Mutating a helical minibinder against ribonuclease VapC

An arginine projects from a surface helix of the bacterial ribonuclease VapC, placing a positive charge right beside a patch of leucines. This mixed surface is the site addressed here by a 72-residue minibinder. All structures and outcomes below are computed, and none has been tested by experiment.

Target sequence: MIIDTSAIIAILAGEPGSDALLEALAGADSARMSAATLVEVHAVVARRGDAALGRRVDRLLESLGITIAPFDAEQAAIASRGYREYGRGSGHMAGLNLGDCYSYALAVHADVPLLFVGEDFTHTDVRVAPHPA

Starting binder: MTFEEGMAHVDEVERMLSEGEKNGDLKKIQEALSEAQRVLRAVNPGYTEVVFWLKVLISASKFAIRTLKKAQ

Computed backbone of the complex, before any changes:
């Protein structure tokens, strides 16, 4: 299972869907996050202006057993294709931003489901992890 | 239960889980899960940091139990 920025942020913020995301993680065979996605998570938290959340991110990933996978050239090619096909300005209803493409690339590269919040990824060829609608 | 007591319980559950994972000790991980659930039922829901970490550790303990059972 690959973890998108949207899922981690929802858990950190205690949003209404966060319990279901934690249940999805509990039932997973493995949990990984792209190194590029990790940078995005920290960037989002930093923009919120709460340094304590940054320390909470690291402890959260460790506690949940989420491992960080390197972002390599093969994944960069997949991310570039994903942005061309599904990105903002492509005309595609998925409308992925650049950060979405990092999670997309790792999930496609590993051929495993992606855990996320929202509908954007549901319009792509990525496998969707079980979580409540 | 006080906030400080609640966070001490969080720290203890985290230690139990880490030890159980390190040693492949299924019983220890099941004890960590049970303790996290017990504390979550007893804690003041206004202690949001305690509630947050207990929910995280419940998920992590369930994951560790599943993973260890599949390996056996």

The arginine is target R59. In the starting model it pairs with D11 and E14 on binder helix 1, while binder helix 3 runs from target R56 across the leucines to a loop containing target D29. Each trial makes one mutation in the baseline, meaning the best design so far.

Trial 1. E49P likely makes a far poorer binder than the baseline, according to the prediction. Binder E49, early in helix 3, forms a salt bridge with target R56, and with proline there the binder cannot be placed reliably. Proline removes the charge and constrains the backbone, and either effect could be responsible. E49 stays.

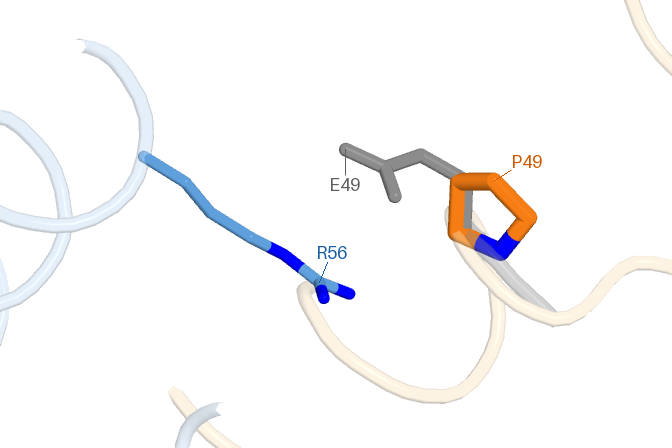
E49P laid onto the earlier pose near target R56, with the old side chain in gray, the new one in orange and the target residue in blue. These views use one predicted model apiece and draw its polar contacts as dashes; the discussion ignores those that don't recur across predictions.

Trial 2. In a word, the forecast for K62G is worse. Binder K62, on helix 3, pairs with target E23 and rests against target A26, whereas glycine only grazes A26. The cost plausibly comes from losing those contacts and from the reluctance of glycine to form a helix. The baseline is unchanged.

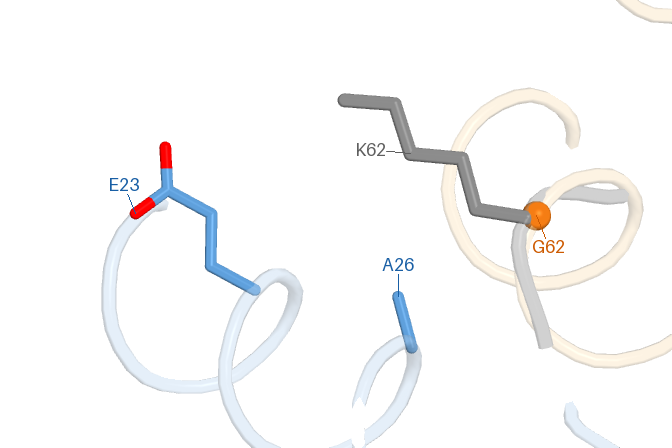
K62G with target E23 and A26.

Trial 3. Applied to this binder, R66H is predicted to be highly beneficial for binding. Binder R66, late in helix 3, hydrogen-bonds to the backbone of target G27 and A28, lies against G27 and forms a salt bridge with target D29. Histidine simply hydrogen-bonds to D29, but its neighbours gain. Binder F63 adds a backbone-to-backbone hydrogen bond with target A26 and packing against target A31, and binder K70 settles against D29. The shorter side chain may let the helix sit more snugly along the loop. R66H enters the baseline.

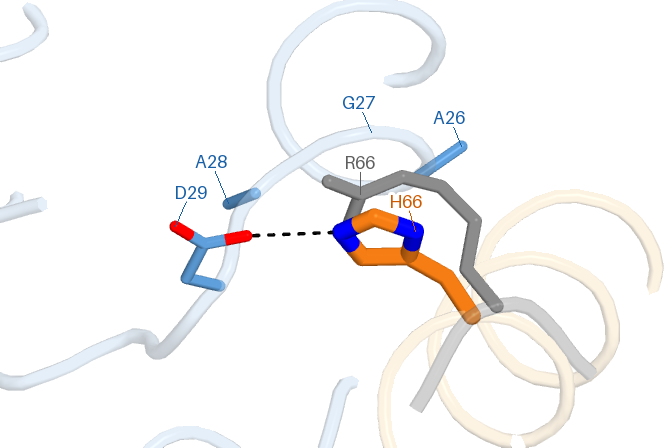
R66H with target A26, G27, A28 and D29.

Trial 4. In the E49N variant, the modelled interaction with the target is greatly weakened. The salt bridge from binder E49 to target R56 is no longer possible, and no dependable arrangement of the complex emerges. Asparagine lacks the ring that constrains proline, so the missing negative charge is the simplest explanation for both results. The mutation is dropped.

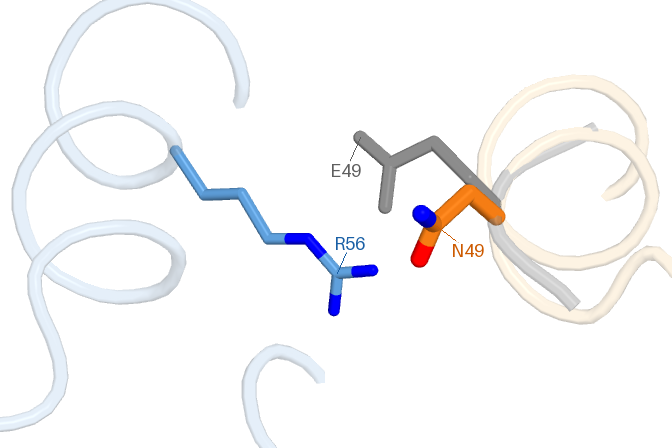
E49N laid onto the earlier pose, with target R56.

Trial 5. With F52E, the predicted complex seems much more loosely bound. Binder F52, on helix 3, lies against target I11, L12 and R56. The glutamate variant docks differently, still touching R56 but bringing its carboxylate close to the like charge of target D50. A charged group is probably a poor substitute for a ring that covers nonpolar side chains. F52 is retained.

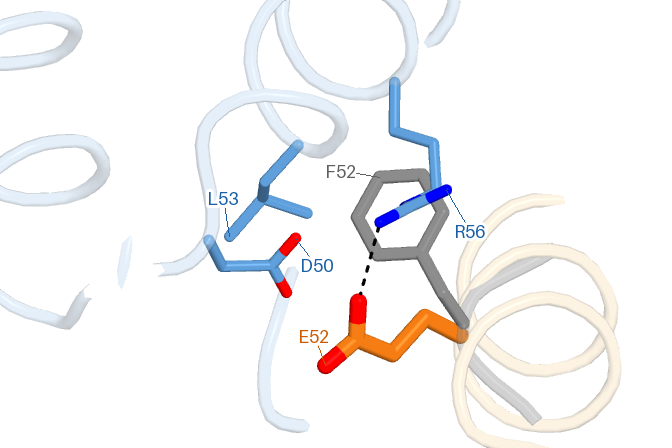
F52E with the old binder laid onto the new pose, showing target D50, L53 and R56.

Trial 6. Variant W53Y shows a large loss in computed affinity. Binder W53, on helix 3, spreads across target R56, R59 and L60, while the tyrosine variant finds no convincing position on the target. The broad indole can cover both a leucine and the hydrocarbon stems of arginines, a surface that a single ring with a polar tip may fail to span. W53 stays.

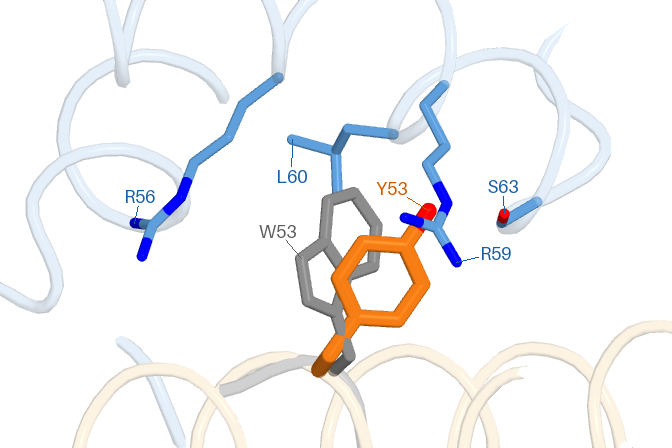
W53Y laid onto the earlier pose, with target R56, R59, L60 and S63.

Trial 7. F63L is expected to give a much poorer binder than the baseline. Binder F63, on helix 3, nestles among target A26, A28, S30, A31 and G65, and its backbone bonds to that of A26. With leucine, the placement of the binder becomes uncertain. These small target residues seem to leave room for a flat ring, which a smaller, branched side chain would fill badly. The baseline keeps F63.

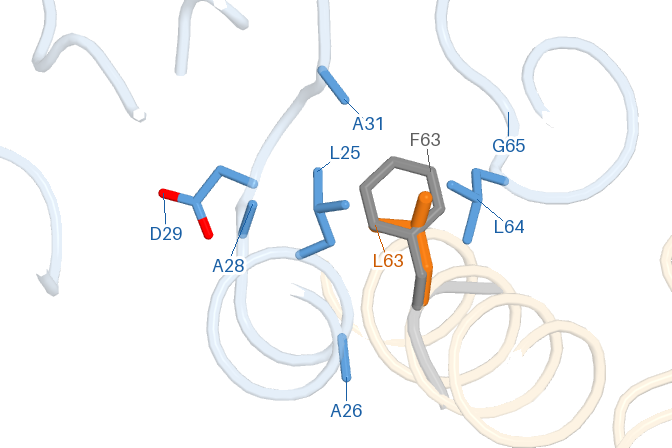
F63L laid onto the earlier pose, with target L25, A26, A28, D29, A31, L64 and G65.

Trial 8. Summed up briefly, the prediction for A60V is far worse. Binder A60, on helix 3, only brushes target S63 and L64. Valine makes contact with target L60 and L64, but the binder as a whole sits differently. Its extra methyl groups may not fit the original arrangement, which illustrates that new hydrophobic contacts need not mean a better interface. Alanine remains.

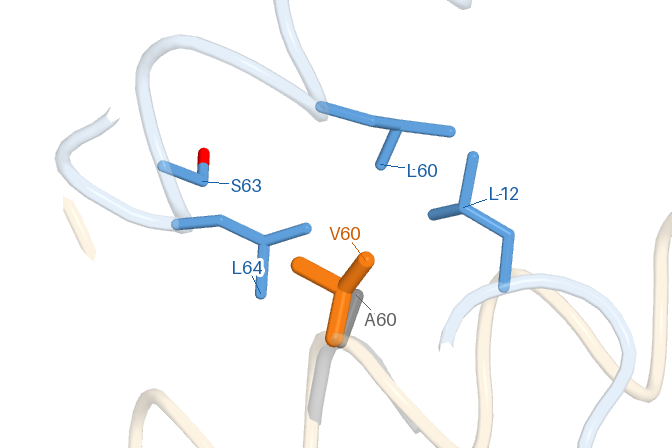
A60V with the old binder laid onto the new pose, showing target L12, L60, S63 and L64.

Trial 9. K55R is predicted to be strongly detrimental to binding. Binder K55, on helix 3, lies against target D19 and forms a salt bridge with it. Arginine meets target G14 instead, and the backbone bond between binder F63 and target A26 disappears. Because the charge is unchanged, the reach and shape of lysine appear to matter. The mutation is not kept.

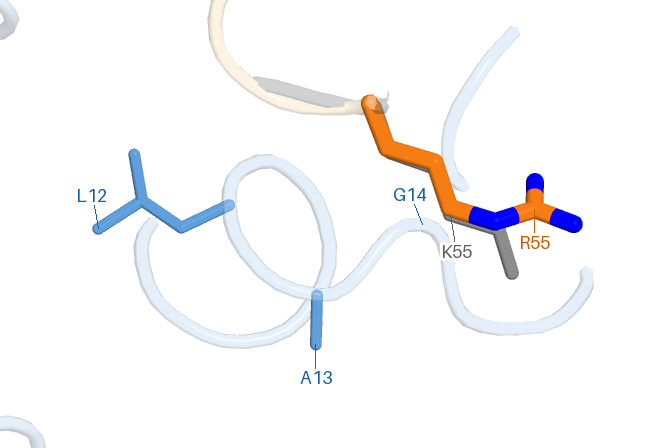
K55R with the old binder laid onto the new pose, showing target L12, A13 and G14.

Trial 10. In the D11W variant, the computed interaction is roughly preserved. Binder D11, on helix 1, gives up its salt bridge with target R59, and the tryptophan makes only glancing contact with that arginine. The bridge may be dispensable because binder E14 also pairs with R59. With no clear gain, the baseline keeps D11.

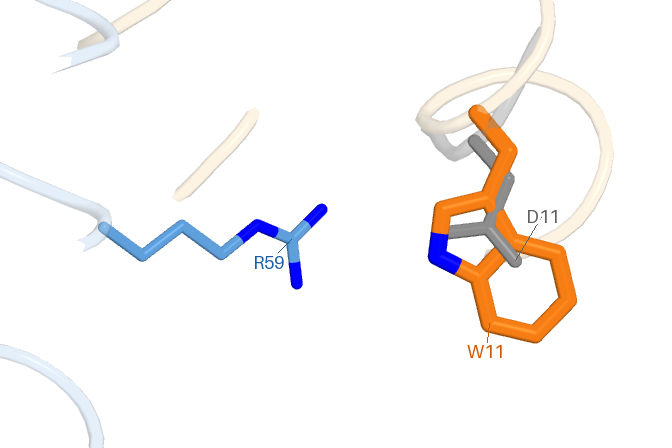
D11W with target R59.

Trial 11. With K62V, the modelled complex seems far less tightly bound. Valine still touches target A26 but cannot make the salt bridge of binder K62 to target E23. Next door, binder F63 loses its backbone bond to A26 and its contact with target A31. Valine and glycine are both uncharged and less suited to a helix than lysine, so either property could explain their shared decline. K62 stays.

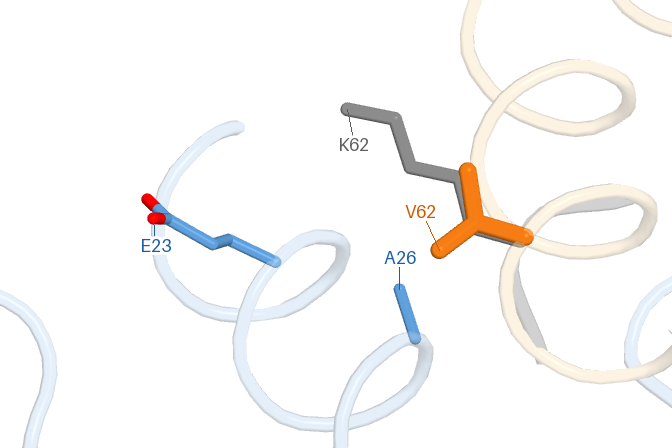
K62V with target E23 and A26.

Trial 12. Variant E14L brings a steep drop in predicted affinity. Binder E14, on helix 1, forms a salt bridge with target R59 and a hydrogen bond to target S63, and leucine scarcely reaches either. Binder F63 again loses its backbone bond to target A26 and its packing with target A31. This suggests that the polar contacts of helix 1 help to position helix 3 as well. E14 is retained.

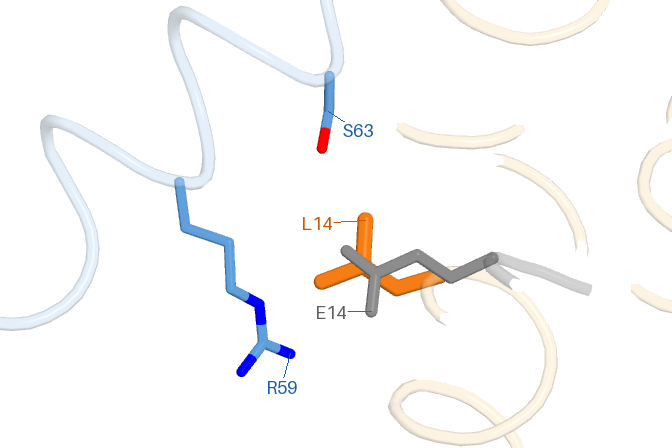
E14L with target R59 and S63.

Trial 13. E21R likely makes a better binder than the baseline, as modelled. Binder E21, on helix 1, has no consistent contact with the target. Arginine hydrogen-bonds to the backbone of target E62, S63 and L64, and binder A60 now rests against L64. Those target residues close a helix, where exposed carbonyl groups probably suit a long, positively charged donor better than a carboxylate. E21R joins R66H in the baseline.

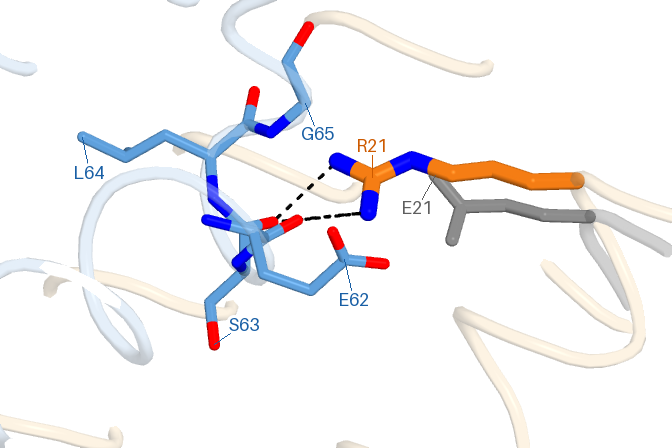
E21R with target E62, S63, L64 and G65.

Trial 14. The one word for the predicted effect of F63Y is neutral. Like binder F63, tyrosine sits among target A26, A28, S30 and A31 and makes the backbone bond to A26. It adds a hydrogen bond to the backbone of A31, which may only repay the cost of taking its hydroxyl out of water. Set beside F63L, this points to the aromatic ring as the useful feature. The baseline keeps F63.

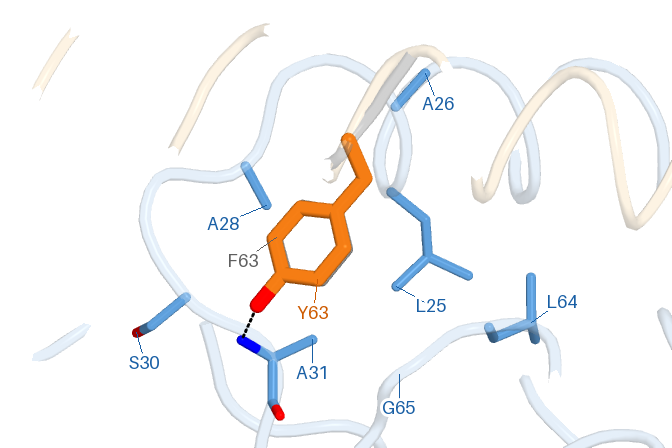
F63Y with target L25, A26, A28, S30, A31, L64 and G65.

Trial 15. Applied to the baseline, K55L is predicted to be detrimental to binding. The salt bridge from binder K55 to target D19 gives way to a faint contact with target L22, and binder F63 loses its backbone bond to target A26. Arginine forfeits the same bridge and bond, which supports the idea that pairing with D19 helps seat helix 3. K55 stays.

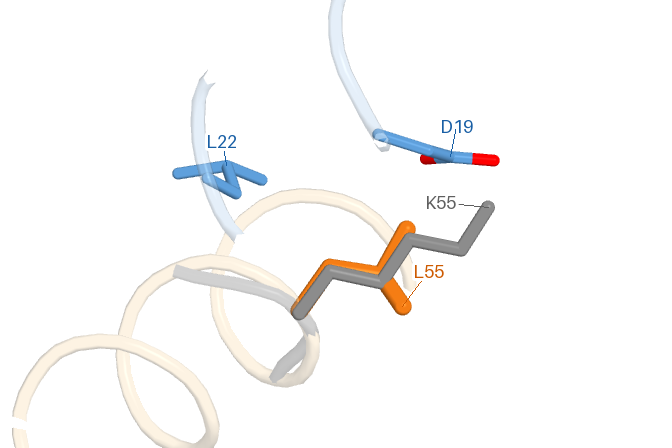
K55L with target D19 and L22.

Trial 16. In the E49D variant, the interaction is expected to hold at about the same strength. Aspartate is shorter than binder E49 but still forms the salt bridge with target R56. The contrast with asparagine, which is similar in size, implies that charge matters more here than length. The baseline retains E49.

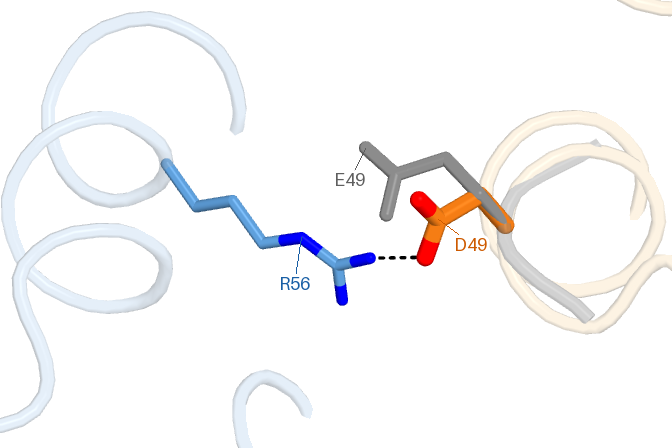
E49D with target R56.

The best design overall carries E21R and R66H. It ranks far above the start, and its interface is predicted with confidence.

Final binder: MTFEEGMAHVDEVERMLSEGRKNGDLKKIQEALSEAQRVLRAVNPGYTEVVFWLKVLISASKFAIHTLKKAQ

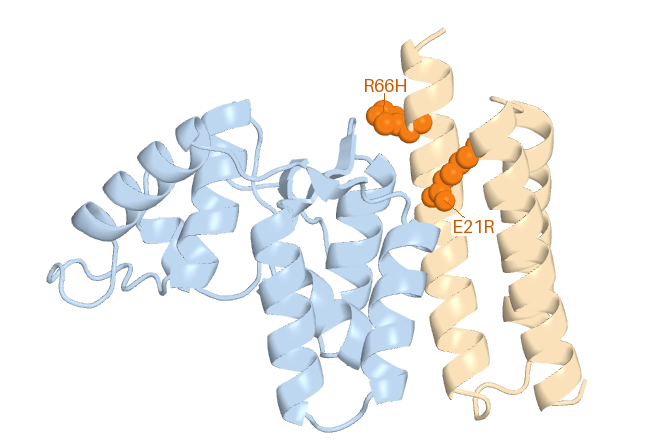
The final complex, with the target in pale blue, the binder in pale orange and the side chains from E21R and R66H as orange spheres.

The predictions favor a binder whose helix 3 presents a nonpolar core: F52 against target L12, W53 across target R56, R59 and L60, and phenylalanine or tyrosine at position 63 beside target A26 and A31. Binder V56 also covers target leucines, though it is not varied here. Binder position 60 does better with alanine than with valine, and position 66, facing the target loop, does much better with histidine than with arginine.

Around that core, they favor well-placed polar groups on the binder: glutamate or aspartate at 49 for target R56, glutamate at 14 for target R59 and S63, lysine at 55 for target D19, and arginine at 21 for the end of the target helix. Lysine is also preferred at binder position 62, although its bridge to target E23 is absent from the final model and may not be the whole reason. Binder position 11 tolerates tryptophan. The changes to avoid are neutralizing binder positions 14, 49, 55 or 62, putting an acid at 52, shrinking the aromatics at 53 or 63, crowding position 60, and treating arginine as interchangeable with lysine at 55.